# Nanobody recognition of a PemK/MazF family toxin

The target was a type II toxin-antitoxin system PemK/MazF family toxin from Pseudomonadaceae.

Target sequence: MPLPFYPPPGQIVVCDFEGMKAPEIVKRRPAIVISPKLRGRKGLCTVVPISTTEPHREMEHHFRLRIEPALPNPYGAQDVWVKCDMVYTVCFERLNLPWGKDGSGKRQFVNQHVSADDLQAIQRCMLAALGFGELARYL

Starting nanobody, numbered sequentially along the chain: QVQLQESGGGLVQAGGSLRLSCAVSGITSNDYFVYWYRQAPGKQRELVAIIDADGDALYADSAKGRFTISRDNTKNTVYLQMDNLKPEDTAVYYCNALFRLVNYWGQGTQVTVSS

Here is the predicted structure of the unmutated complex.
């Protein structure tokens, strides 16, 4: 179900990347909204994806994030990596809130945001990944 | 300081209606999200509805078709109209506002639906 509104910066969403081409992300993954709503632009949101795969070595373009409390399965890993170099602008049809089922089998949406400190760190990581490392120090 | 105050809870028979209010003070703009949550005894808190600054709304499956979230920005108040209430809607209802990445919570209002 598409989101009916522009999610705020720091919102954790699930993004369906179906139709993109490997090595782009091509499957459904959690993602973090990184930009504010822009006046005059409708139905588009900019996100960075979350990976549960630990990299073989530490990378400047990845940010280690702890998600607390855990998202519902299958996204329940709490120690995750934000791929700050993979900046996607997607339509709202690709976005949903994370959800799990309650005891009666009904869908329960999860409304969860990263902390302000984590959002700032992700933004700094993204600036560095895009070649704007000098600007990141002013955050 | 930002404060949220819920009102409108109470006891109602199944099939009845209630209107909850969430009065928001300490924010001079209307640029914030408001959420209704509920928590029944022994259960986890669950999201009921979301409304953004422009009045666009998302509903939990349990609320869709029966509940309506709305806002009056001239009064800085958000409403949850609850129709066709069922005993399983019995819970403490909380409003929550997100402003500049900080969550603010009300104290909750009890809704009890008798069969």
């Amino acid at each position: 179900m598409p989101l009916p509104f522009y999610p705020p910066p720091g919102q954790i969403v699930v993004c369906d990347f179906e139709g993109m081409k490997a090595p782009e992300i091509v499957k459904r993954r959690p993602a973090i909204v990184i930009s504010p709503k822009l006046r005059g632009r409708k139905g588009l949101c900019t996100v960075v994806p979350i990976s549960t795969t630990e990299p073989h070595r530490e990378m400047e373009h990845h940010f280690r994030l702890r998600i607390e409390p855990a998202l519902p399965n299958p996204y329940g890993a709490q120690d995750v990596w934000v791929k700050c170099d993979m900046v996607y602008t997607v339509c709202f049809e690709r976005l949903n809130l994370p959800w799990g089922k309650d005891g009666s089998g009904k869908r329960q949406f999860v409304n969860q945001h990263v902390s302000a400190d984590d959002l700032q760190a992700i933004q700094r990581c993204m600036l560095a990944a895009l070649g704007f490392g000098e600007l990141a120090r002013y955050l | 300081q930002v404060q949220l105050q819920e009102s409108g809870g109470g006891l109602v028979q199944a099939g009845g209606s209630l209107r909850l209010s969430c009065a928001v003070s300490g924010i001079t703009s209307n640029d914030y999200f408001v959420y209704w949550y509920r928590q029944a005894p022994g259960k986890q808190r669950e999201l009921v509805a979301i409304i953004d600054a422009d009045g666009d709304a998302l509903y939990a499956d349990s609320a869709k078709g029966r509940f309506t979230i709305s806002r009056d920005n001239t009064k800085n108040t958000v409403y949850l109209q609850m129709d066709n209430l069922k005993p399983e809607d019995t819970a403490v209802y909380y409003c929550n506002a997100l402003f500049r990445l900080v969550n603010y919570w009300g104290q909750g209002t009890q809704v009890t639906v008798s069969s």

All structures and binding effects described here were computed, and only experiments could confirm them.

1. The first variant combined A57->W and L58->Y in the nanobody's CDR2. A57 had grazed target P4, while L58 had packed against target P4, F5 and F109. The variant was expected to be a much weaker binder than the parent sequence and gave no reliable complex. Two larger aromatic side chains may have crowded this hydrophobic patch.

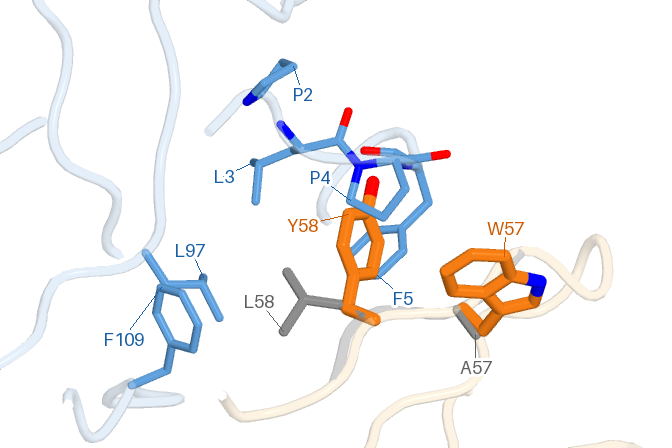
A57->W and L58->Y on the parent's pose near target P4, F5 and F109, with old side chains gray, new ones orange and target residues blue. Each close-up shows one of several predicted models, with close polar atoms joined by dashes; the description keeps to bonds found in a majority of the models.

2. I50->V shortened a CDR2 side chain resting on target F5, and L101->Y enlarged a CDR3 side chain lying against the target's helical A116 and L119. Weaker binding was predicted. V50 still met F5, and Y101 added target P9 to its neighbors, so the contacts did not explain the decline.

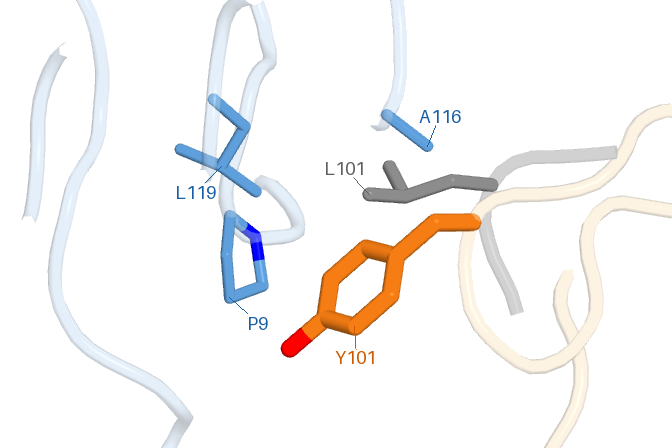
L101->Y beside target P9, A116 and L119.

3. D56->K reversed a CDR2 charge at the edge of target P4 and F5, and N103->H replaced a CDR3 residue with no lasting contact. This variant was expected to be a stronger binder and became the parent sequence. K56 packed on F5, and H103 hydrogen-bonded to target H113. Nanobody L47 also reached target N111, and L101 reached target P9. Either lysine's long aliphatic stem or the new hydrogen bond could have helped.

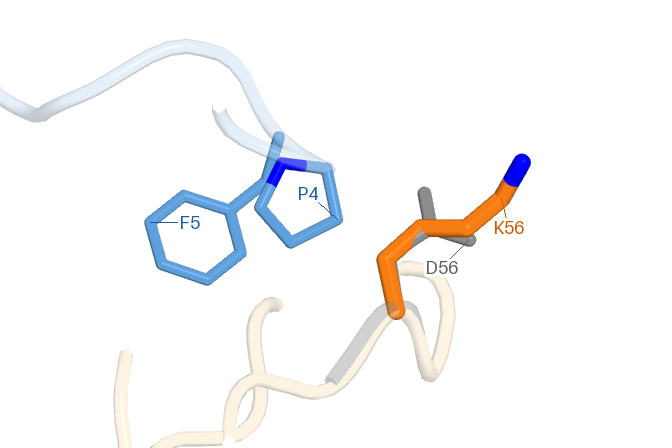
D56->K beside target P4 and F5.

4. I50->P and Y59->S altered two CDR2 residues, the first packed on target F5 and the second only brushing target F109. The prediction was for a far weaker binder, with no dependable pose. Proline lacks a backbone amide hydrogen and may have disturbed the strand that presented CDR2, although serine's part could not be separated.

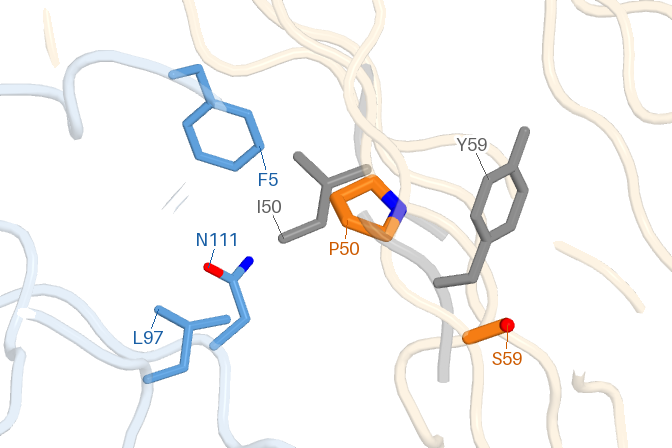
I50->P and Y59->S on the parent's pose near target F5, L97 and N111.

5. Y35->N in CDR1 removed a ring lying against target N111, and D52->V in CDR2 removed a carboxylate next to target F5. Expected binding fell sharply, and the nanobody could not be placed with confidence. Asparagine was probably too small to cover the same surface, while valine offered none of aspartate's side-chain hydrogen bonding.

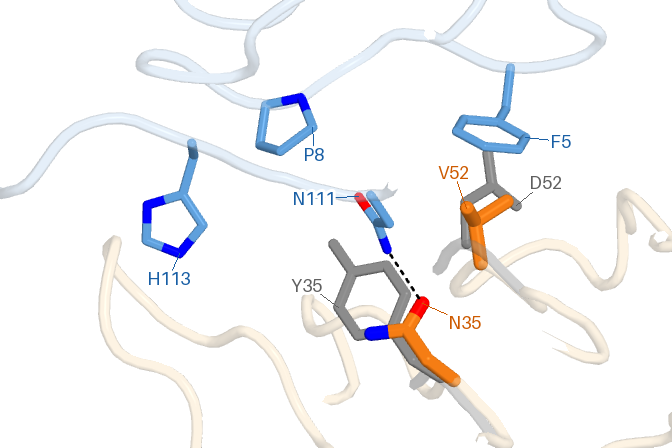
Y35->N and D52->V near target F5, P8, N111 and H113.

6. I50->Q put an amide where isoleucine had met target F5, and L101->F put a ring where leucine had met target P9, A116 and L119. The pair was expected to make a much weaker binder and yielded no convincing complex. Both sites were nonpolar, so glutamine may have been too polar for one, or phenylalanine the wrong shape for the other.

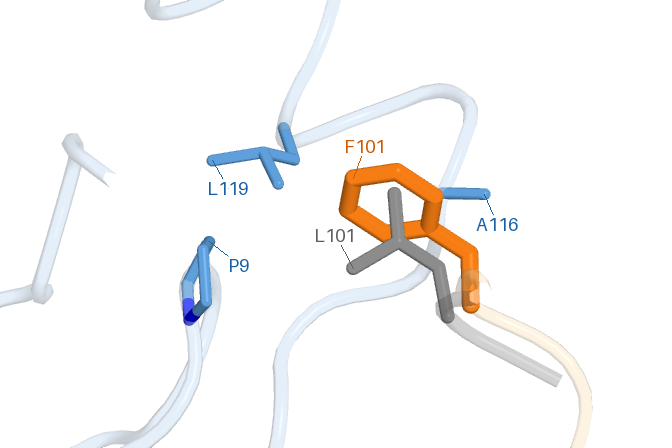
L101->F on the parent's pose near target P9, A116 and L119.

7. The next variant carried Y35->R and Y59->L. The first tyrosine had packed on target N111, and the second had lightly touched target F109. Far weaker binding was predicted, without a trustworthy pose. Arginine was the likelier cause, since it exchanged a well-seated ring for a flexible, charged chain that would be costly to bury.

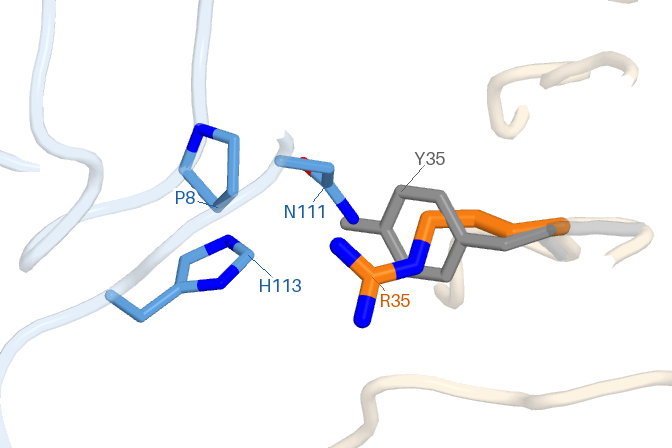
Y35->R on the parent's pose near target P8, N111 and H113.

8. F33->L changed a CDR1 ring that had spanned target F5 and P8, and A57->V enlarged a residue just within reach of target P4 and F5. The result was expected to be a weaker binder. L33 kept F5 but lost P8, and V57 only grazed P4. Nanobody D61 gained a hydrogen bond to the backbone of target R107, which may have been too little to offset the lost packing on P8.

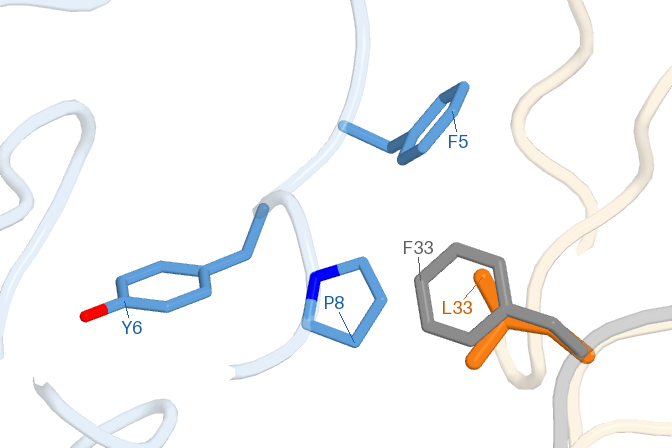
F33->L beside target F5, Y6 and P8.

9. F33->E and A57->R introduced charges at the same sites, where phenylalanine had covered target F5 and P8 and alanine had skirted target P4 and F5. Predicted binding dropped steeply, and no reliable pose emerged. These nonpolar target side chains probably offered neither charge any compensation for shedding water.

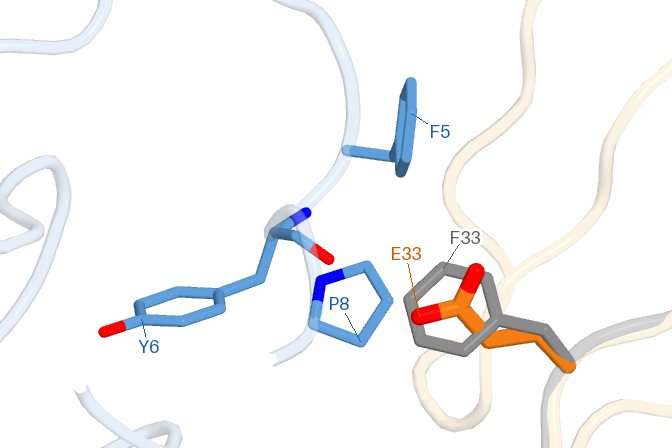
F33->E near target F5, Y6 and P8.

10. D52->L replaced the aspartate beside target F5, while L58->T shortened a side chain that by now touched target P4, F5, L97 and F109. A much weaker binder was expected, and its position on the target was uncertain. Threonine may have left the hydrophobic patch underfilled, and leucine could not supply the polar group lost at position 52.

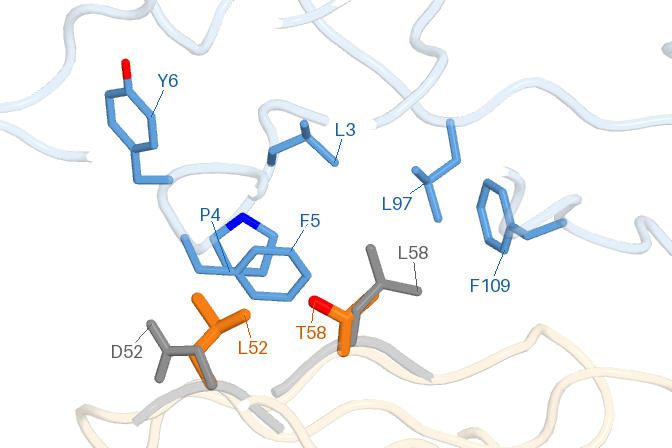
D52->L and L58->T on the parent's pose near target P4, F5, Y6, L97 and F109.

11. A57->Y and Y59->L changed two peripheral residues, which had grazed target P4 and F5, and target F109, respectively. The variant was expected to be a stronger binder and replaced the parent sequence. The contacts did not account for this: both new residues remained marginal, and nanobody L58 lost its packing on target F5 and L97. Leucine was evidently tolerated at position 59, which pointed further to Y35->R as the problem in variant 7.

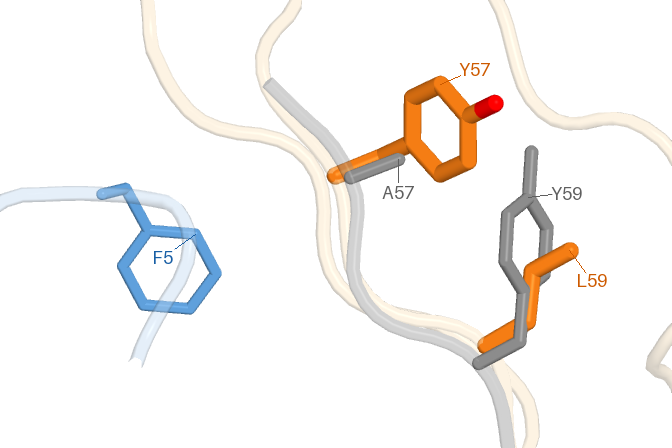
A57->Y and Y59->L near target F5.

12. K56->R retained a positive charge that now lay close to target K37, and L98->A trimmed a CDR3 residue packed against target P8 and H113. Binding was predicted to be far weaker, with no credible complex. Alanine probably left a gap at P8 and H113, and arginine would not have relieved any repulsion from K37.

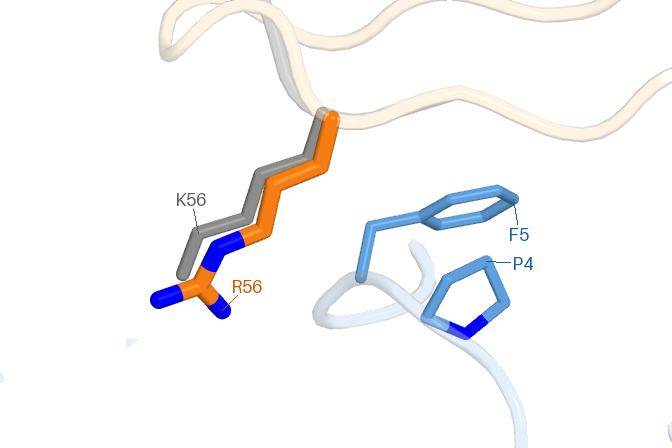
K56->R near target P4 and F5.

13. F33->P replaced the ring on target F5 and P8, and K56->G removed the charge near target K37. This combination was expected to be a much stronger binder and became the parent sequence. P33 held P8 alone, and G56 barely reached target P4 and F5. Nanobody I50 now packed on target N111, D52 hydrogen-bonded to the backbone of target Y6, and Y57 formed a backbone-to-backbone hydrogen bond with P4. The smaller residues may have let CDR2 settle against the target's N-terminal loop, free of the like-charge pairing, though neither was tested alone.

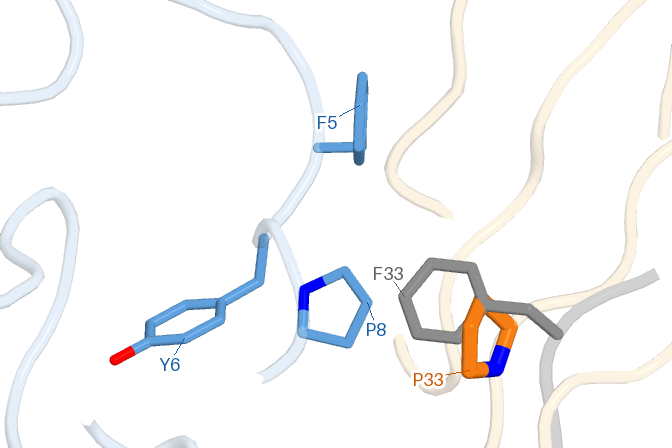
F33->P beside target F5, Y6 and P8.

14. G56->F added a ring at the margin of target P4 and F5, and L101->W enlarged the residue on target A116 and L119. The variant was expected to bind more weakly. F56 packed on F5 and W101 kept both helix contacts, but nanobody Y57 lost its backbone bond to P4. Phenylalanine may have shifted CDR2, or tryptophan may have fitted the helix less well than leucine.

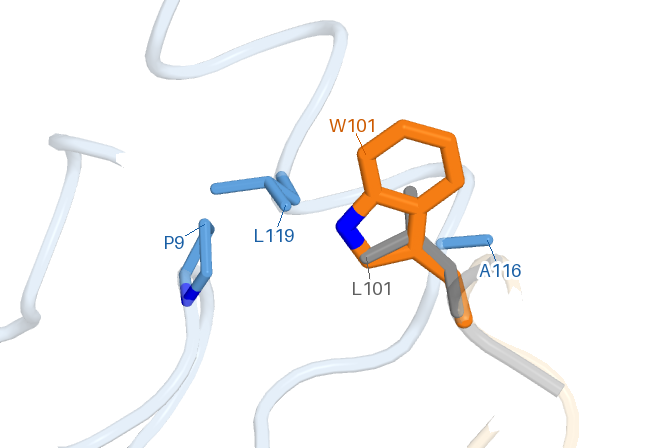
L101->W beside target P9, A116 and L119.

15. D52->W and Y57->W followed. D52 had packed on target F5 and bonded to the backbone of target Y6, while Y57 had paired its backbone with that of target P4. The prediction was a far weaker binder with no settled pose. Tryptophan could not reproduce aspartate's hydrogen-bond acceptor, and two bulky indoles may have pushed the backbones apart.

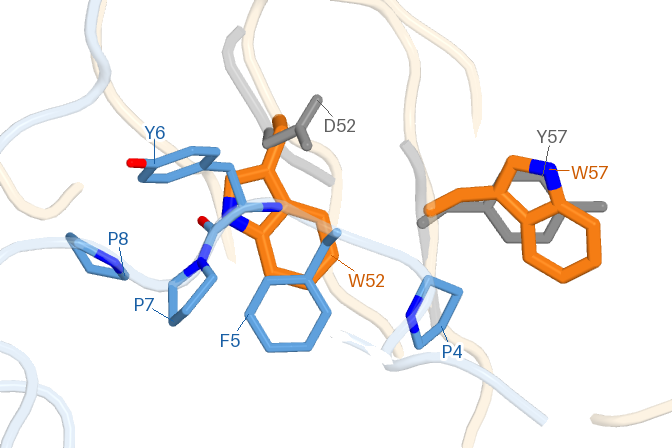
D52->W and Y57->W on the parent's pose near target P4, F5, Y6, P7 and P8.

16. I50->T altered the contact with target F5 and N111, and L58->H altered the contact with target P4, F5 and F109. Expected binding was again much weaker, and no pose was well supported. Both mutations made aliphatic positions more polar, which probably suited the target's phenylalanines poorly.

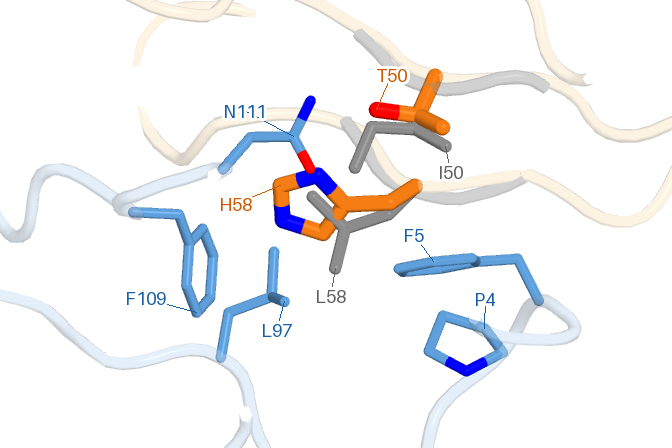
I50->T and L58->H on the parent's pose near target P4, F5, L97, F109 and N111.

17. I50->V shortened the residue on target F5 and N111, and D52->L replaced the one that touched F5 and bonded to the target Y6 backbone. This variant was expected to be a much weaker binder. It adopted a different pose, with V50 on target M1 and P4 and L52 on target M1 and F109. Losing the hydrogen bond and some packing may have undermined the original arrangement.

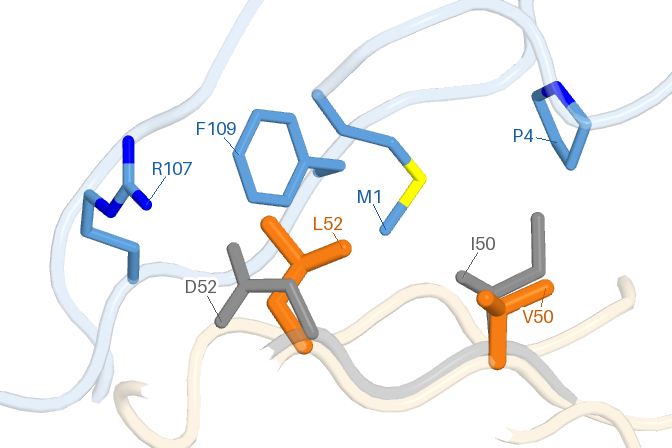
I50->V and D52->L near target M1, P4, R107 and F109, with the parent nanobody laid onto the new pose.

Variant 13 was the best design overall. It differed from the start by F33->P, D56->G, A57->Y, Y59->L and N103->H, had a confidently modelled interface, and was expected to be a much stronger binder.

Final sequence: QVQLQESGGGLVQAGGSLRLSCAVSGITSNDYPVYWYRQAPGKQRELVAIIDADGGYLLADSAKGRFTISRDNTKNTVYLQMDNLKPEDTAVYYCNALFRLVHYWGQGTQVTVSS

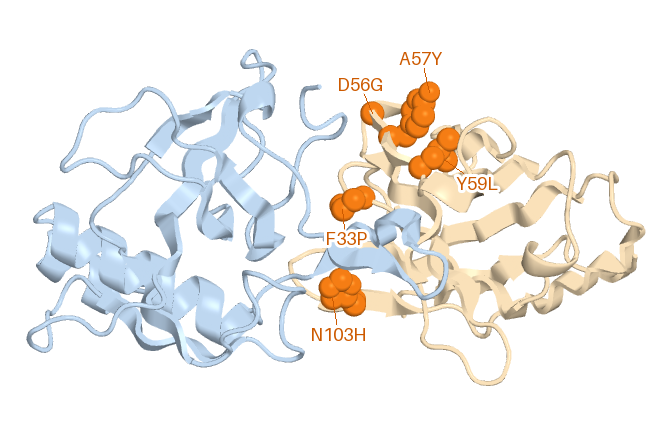
The final complex, with the target pale blue, the nanobody pale orange and side chains that differ from the start as orange spheres.

The predictions favored a close fit to the target's N-terminal loop. Aliphatic I50 and L58 of the nanobody covered target F5, with L58 also reaching P4 and F109, while compact P33 and aliphatic L98 held target P8. Nanobody D52 and the backbone of Y57 supplied hydrogen bonds to the loop's main chain, and glycine was preferred at position 56 in combination with P33.

Elsewhere, nanobody Y35, Y37, L47 and I50 surrounded target N111, and Y35, L98 and H103 met target H113. Nanobody L101 lay on the helix at A116 and L119. Acidic D54 and D61 formed salt bridges with target K37 and R107, and E46 hydrogen-bonded to target Q108, although these nanobody residues were never varied.

Because mutations came in pairs, individual preferences remained inferences. On that basis, the predictions favored keeping nanobody Y35, I50, D52, L58 and L98, and avoiding charge at 33, tryptophan or arginine at 57, aromatic rings at 101 and polar replacements on the hydrophobic patch around target F5.